Q: The target is a glutaredoxin-related protein from Pseudomonadota, with this sequence: MSKPVLFFANLCPDTAPFVAELARLEVDYESVEIMSSMANFKRFLTLRDQHPAFEQAKGNGYIGIPALLWADEQVVLDIHQLKDIFG

The starting nanobody is: EVQLVESGGGLVQPGGSLRLSCAASGRTLSTFSVGWFRQAPGQEREFVALIRSGGGSTDYSDSAKGRFTISRDNAKNTVYLQMNSLKPEDTGVYFCAAVLLERPSSLYWGQGTQVTVSS

Here is the predicted structure of the unmutated complex.
Amino acid sequence: MSKPVLFFANLCPDTAPFVAELARLEVDYESVEIMSSMANFKRFLTLRDQHPAFEQAKGNGYIGIPALLWADEQVVLDIHQLKDIFG
Amino acid sequence: EVQLVESGGGLVQPGGSLRLSCAASGRTLSTFSVGWFRQAPGQEREFVALIRSGGGSTDYSDSAKGRFTISRDNAKNTVYLQMNSLKPEDTGVYFCAAVLLERPSSLYWGQGTQVTVSS
């Protein structure tokens, strides 16, 4: 089973609280900072373009970060769901 | 709300130059990171160049390095891609994308401008 993958940007103001909640829940994850390289940005866009969890974000013009991909196919965008999954 | 309009595409001979523009309306681009992507028919959209917000550090694909320059003109609310030494493999539709890192963070795409490099 793959480690969860967190897609985020350092300058996104939602990153710090999302990371703090993952740390509180002791979740081990791979970090993908989407603005640090073109490979990271493309990796995120591939997920965003395919995964239905992003449909509302895309419809509203939002990028959809922070986003946690876990169990290879589940995406969490709402910080308040993390404790229900990992708590 | 931000709308992005690309322009400056066209037909050019190998070795030639074009300057693409990505003009924004609705909000200033100065706080956005702006990138250029291109897509040839039947291919995935490929990263070309990025200019970051907050002082404008840049990044380029390997194929663009040394030939293309991304720049920002805040007075015109426009990001440019200067493309020199163009090759047939540079042919495609060029899109700009603007990322605003706020709560919530936003991503906007332009509609694209065609670049064709052909003898």

Where does it sit?

A: On loops and helices that present the target's nonpolar Leu11, Met35, Met38, Phe41 and Ile63, along with Tyr62 and acidic Asp14. All structures and outcomes here are computed, not measured. Numbering is sequential along each chain, not by an antibody scheme. Each round mutates the best nanobody so far, called the template, and is compared with it.

Q: The nanobody's CDR3 loop rests Leu101 against target Ala9, Leu11 and Cys12, while its Ser106 grazes target Gly61, Tyr62 and Ile63. What does L101V+S106N do?

A: It is predicted to bind far more weakly. No reliable placement emerges, so the contacts cannot show which mutation is responsible.

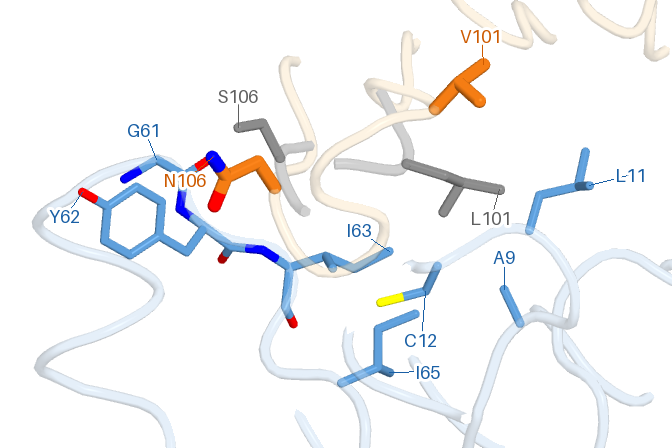
L101V+S106N is overlaid on the template's pose, with old side chains gray, new ones orange and target residues, including Leu11 and Tyr62, blue. Only one of the repeated predictions is pictured each time, with dashes for its possible hydrogen bonds; some don't hold up in repeat predictions, and the text doesn't count them.

Q: And L101R+E102D, which also changes a glutamate lightly touching target Cys12 and Pro13?

A: The calculation strongly disfavors it, and the pose is uncertain. Arginine may suit leucine's nonpolar patch poorly, though its effect is not isolated.

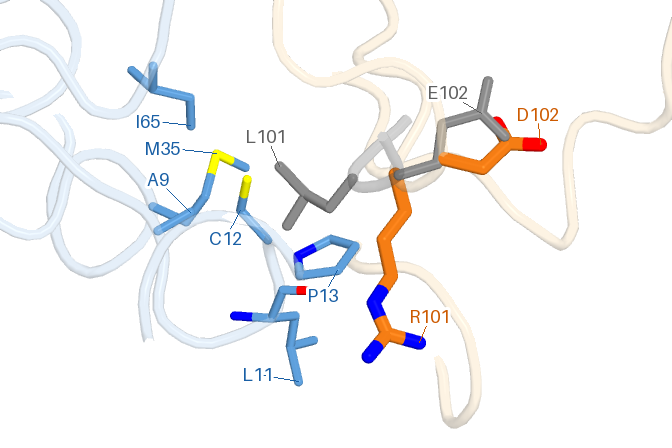
L101R+E102D is overlaid on the template's pose near target Leu11, Cys12 and Pro13.

Q: In CDR2, Leu50 lies against target Met35. How does L50F fare?

A: It is predicted to bind more tightly and becomes the template. Phe50 keeps target Met35 and also reaches Met38. The broader ring probably fits well against these flexible, sulfur-bearing side chains.

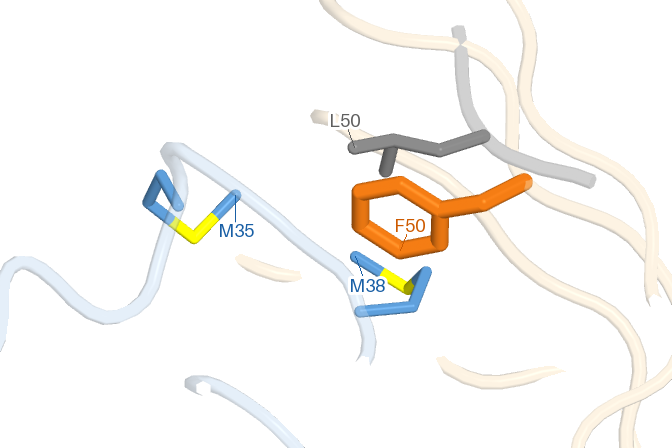
L50F is shown with target Met35 and Met38.

Q: The nanobody's Ser105 makes a backbone-to-backbone hydrogen bond with target Ile63. What about L101F+S105A, changing it and the leucine beside target Leu11?

A: That is predicted to be very damaging, with no dependable pose. All three replacements of Leu101 so far fare badly, hinting at a need for leucine's shape, but each comes with another mutation.

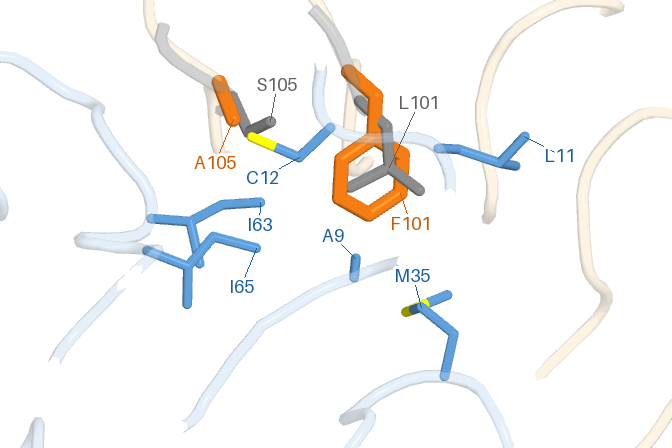
L101F+S105A appears with target residues including Leu11, Cys12 and Ile63.

Q: CDR1's Ser33 skims target Met35, and CDR3's Pro104 leans on target Tyr62. What follows from S33N+P104R?

A: The pair is expected to enhance affinity, and both join the template. Asn33 settles against target Met35, while Arg104 keeps target Tyr62 and hydrogen-bonds through its own backbone to target Asp14. The nanobody's Ser105 gains contact with target Ile65, though its Arg103 loses a hydrogen bond to target Pro13 and packing against Asp14. Proline lacks a backbone NH, so supplying one plausibly helps, but either mutation could account for the gain.

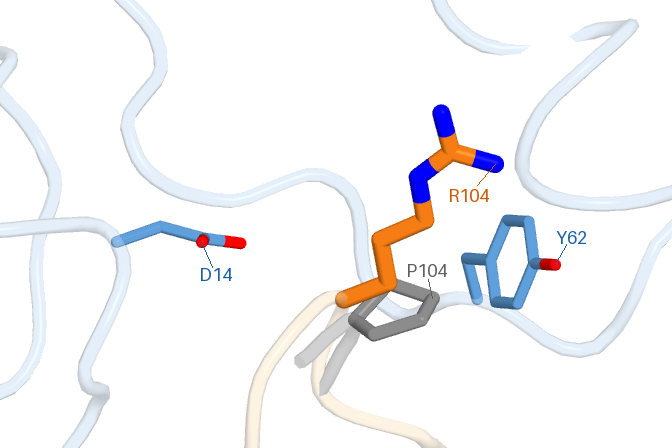
P104R is shown beside target Asp14 and Tyr62.

Q: E102I+R104Y replaces that new arginine and the glutamate at the edge of target Cys12, Pro13 and Asp14. What happens?

A: It is predicted to destabilize the complex greatly. Both positions keep their contacts, so these do not explain the drop. Elsewhere, the nanobody's Phe50 loses target Met38, which may contribute.

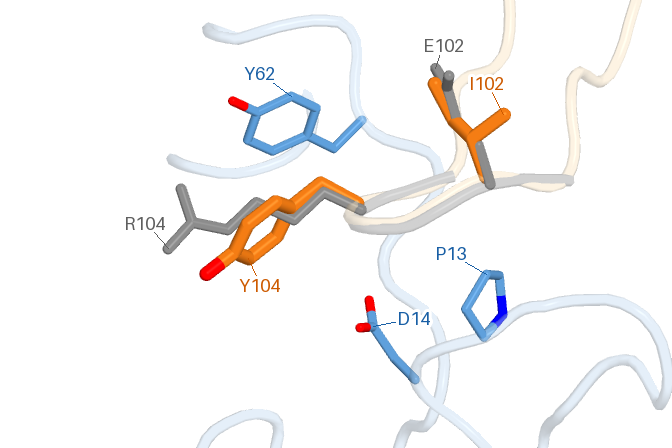
E102I+R104Y is drawn with target Pro13, Asp14 and Tyr62.

Q: The nanobody's Arg52 hydrogen-bonds to the backbone of target Met35, and its Val99 meets target Ile63. What of R52Q+V99L?

A: Much weaker binding is predicted, without a trustworthy pose. Glutamine might fall short of that backbone, or leucine might crowd the interface.

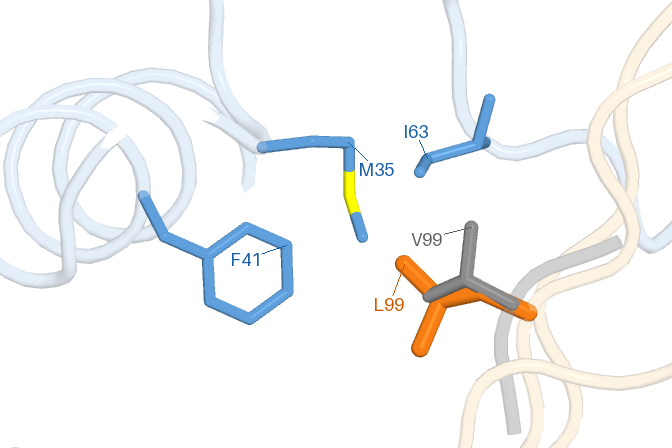
V99L is shown among target Met35, Phe41 and Ile63.

Q: Thr28 in CDR1 has no lasting contact with the target. Does T28S matter?

A: It is predicted to be tolerated, with essentially no change, and the template keeps threonine. Serine makes no consistent contact either, which probably explains the indifference.

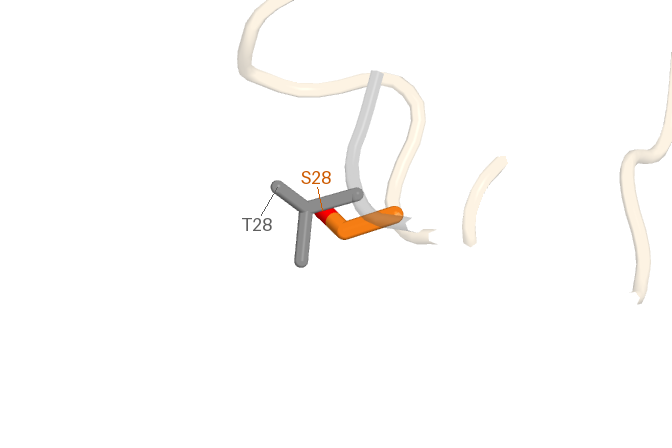
T28S is shown with no target residue near enough to draw.

Q: What about S105N+S106G? The first serine holds target Ile63 and Ile65, and the second brushes target Gly61 through Ile63.

A: This is expected to reduce affinity sharply. The placement is unresolved; a larger residue at 105 or a flexible glycine at 106 could disturb the backbone pairing.

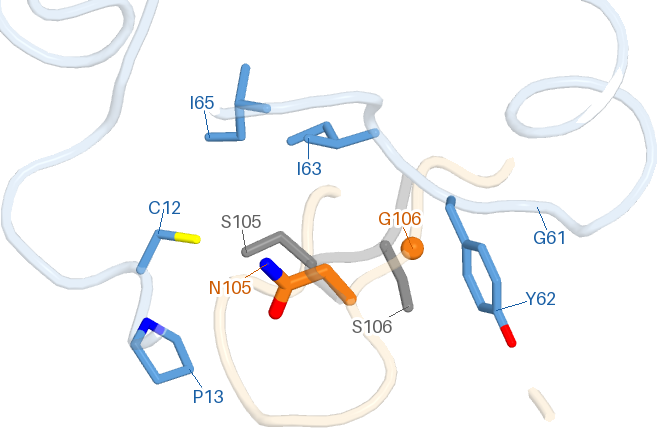
S105N+S106G appears with target residues including Tyr62, Ile63 and Ile65.

Q: The nanobody's Asn33 touches target Met35, while its Leu107 rests on target Ile63 and bonds backbone to backbone with Gly61. How does N33H+L107Y do?

A: It is heavily disfavored by the calculation, and no convincing pose results. Both replacements are bulkier, so crowding is one possibility.

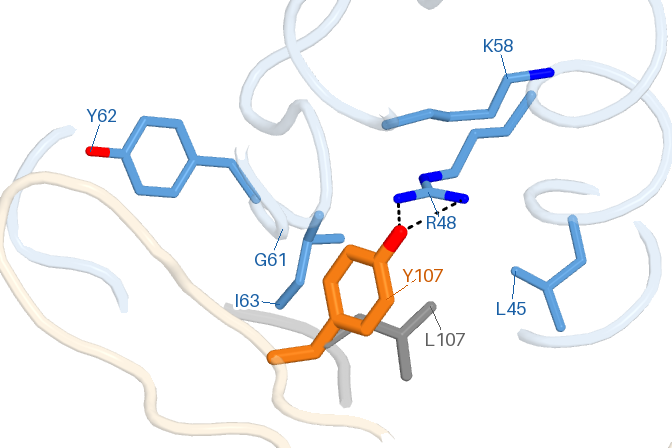
L107Y is drawn with target residues including Leu45, Gly61 and Ile63.

Q: And N33K+R103P, changing the same asparagine and an arginine that now only grazes target Pro13 and Asp14?

A: The pair is predicted to be severely damaging, leaving no clear contacts to interpret. Proline may distort CDR3, or lysine's charge may sit poorly beside target Met35.

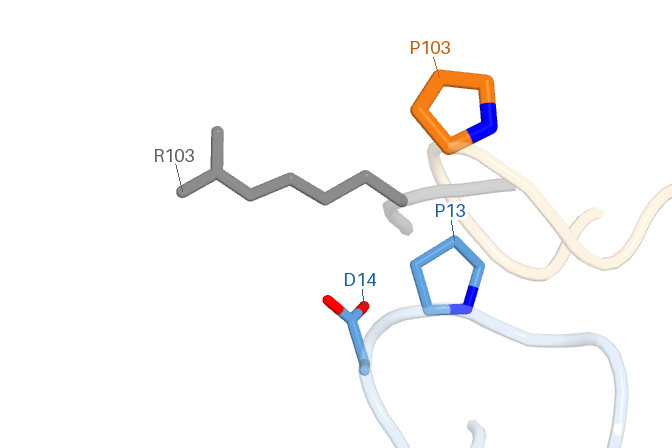
R103P is overlaid on the template's pose beside target Pro13 and Asp14.

Q: F50Y adds a hydroxyl to the ring lying against target Met35 and Met38. What is its effect?

A: Binding is predicted to be far weaker. Tyr50 loses target Met38 and scarcely reaches Met35. The nanobody's Asp59 and Ser105 also lose target Met38 and Ile65, respectively, although its Leu101 gains target Cys12. The polar hydroxyl probably fits badly in this nonpolar spot and shifts the interface.

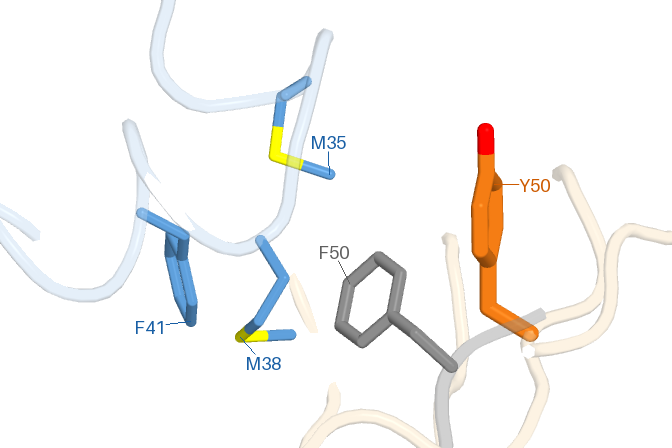
F50Y is shown with target Met35, Met38 and Phe41.

Q: R104F+L107Q replaces the arginine contacting target Asp14 and Tyr62 and the leucine contacting target Gly61 and Ile63. What comes of it?

A: A large loss of affinity is expected, and the pose is doubtful. Polar glutamine may be a poor substitute against target Ile63, though phenylalanine could also contribute.

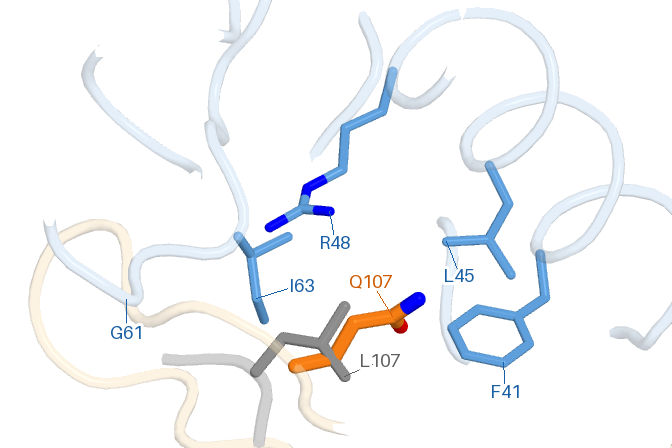
L107Q appears with target residues including Phe41, Leu45 and Ile63.

Q: How about E102D+S105H, at the glutamate skirting target Pro13 and the serine paired with target Ile63?

A: It is predicted to destabilize the complex badly, with no settled placement. Alanine, asparagine and histidine at 105 all appear in disfavored pairs, so size alone is an unlikely explanation; serine itself may matter.

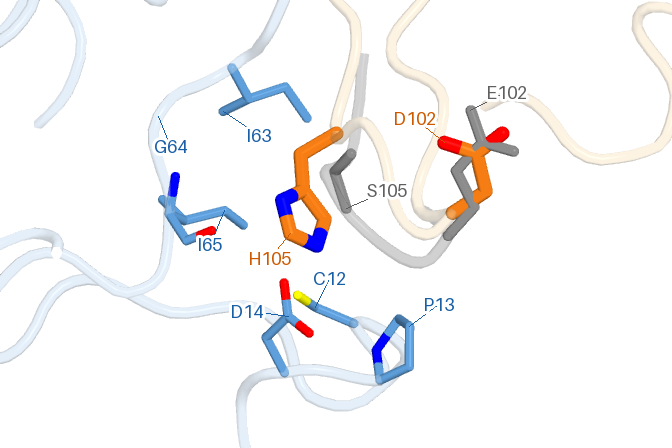
E102D+S105H is drawn with target residues including Pro13, Ile63 and Ile65.

Q: The nanobody's Asn33 and Arg52 both engage target Met35. What does N33T+R52Y give?

A: The calculation strongly disfavors it. Both new residues lie against Met35, and the nanobody's Trp109 gains target Leu45, but arginine's hydrogen bond disappears and Phe50 loses target Met38. Those losses may outweigh the added packing.

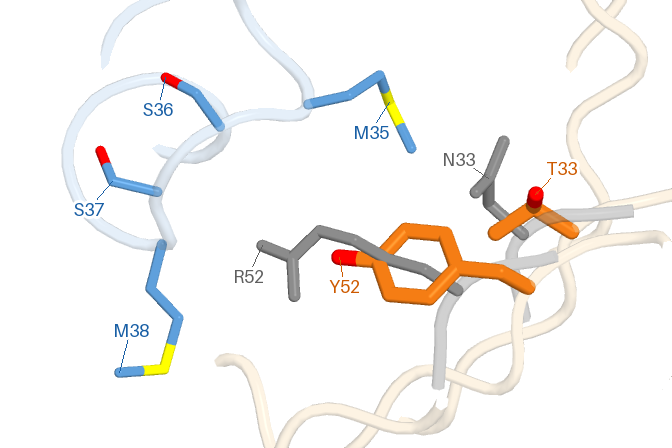
N33T+R52Y is shown beside target Met35, Ser36, Ser37 and Met38.

Q: Neither Phe32 in CDR1 nor Ser53 in CDR2 consistently touches the target. What happens with F32A+S53A?

A: It is predicted to be advantageous, and both mutations enter the template. Neither alanine makes a steady contact, so the contacts leave this unexplained. An effect on loop shape is conceivable.

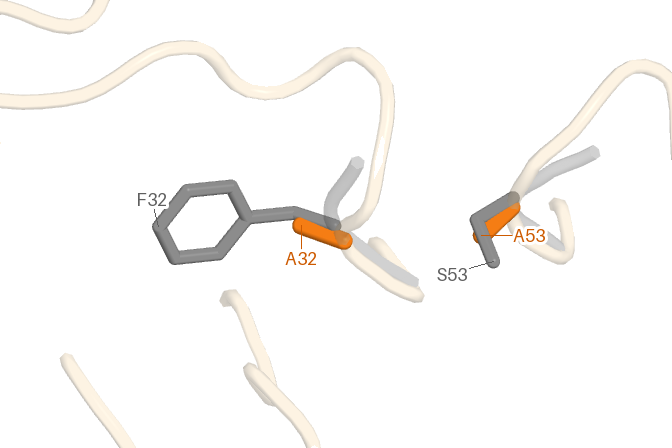
F32A+S53A is shown with no target residue within drawing range.

Q: Which design is best overall?

A: The one carrying F32A+S33N+L50F+S53A+P104R: EVQLVESGGGLVQPGGSLRLSCAASGRTLSTANVGWFRQAPGQEREFVAFIRAGGGSTDYSDSAKGRFTISRDNAKNTVYLQMNSLKPEDTGVYFCAAVLLERRSSLYWGQGTQVTVSS

It is predicted to bind far more tightly than the starting nanobody, with moderate confidence in the modelled interface.

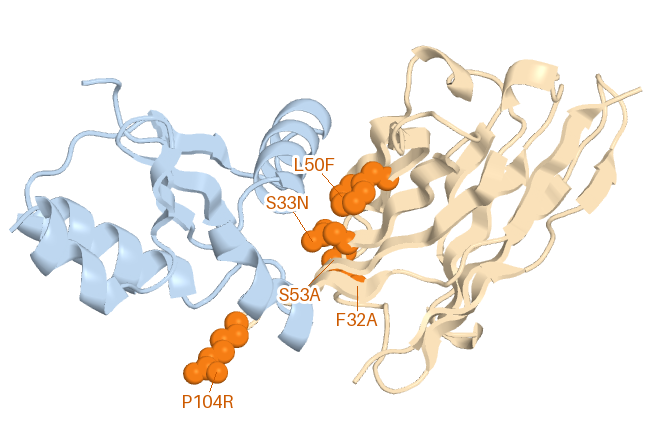
The final complex has the target in pale blue and the nanobody in pale orange, with mutated side chains as orange spheres.

Q: What does this target want from a binder?

A: The predictions favor nonpolar cover over target Met35, Met38 and Phe41, supplied by the nanobody's Phe50 and Val99 and its framework Phe37 and Phe47. Position 50 gives the clearest evidence, because single mutations place phenylalanine above leucine and far above tyrosine. Around this patch, the nanobody's Asn33 and Asp59 touch the methionines, and its Arg52 hydrogen-bonds to the backbone of target Met35.

They also favor a CDR3 whose backbone bonds to the target, from Arg104, Ser105 and Leu107 to target Asp14, Ile63 and Gly61, respectively. The same three residues rest against target Tyr62, Ile65 and Ile63, while the nanobody's Leu101 covers target Ala9 and Leu11. That suggests keeping leucines at 101 and 107, serine at 105 and a residue with a backbone NH at 104, although that NH alone does not secure a favorable prediction.

The calculations argue against a hydroxyl on the ring at nanobody position 50. Less certainly, since the mutations come in pairs, they disfavor replacing its Arg52, Val99, Leu101, Ser105 or Leu107.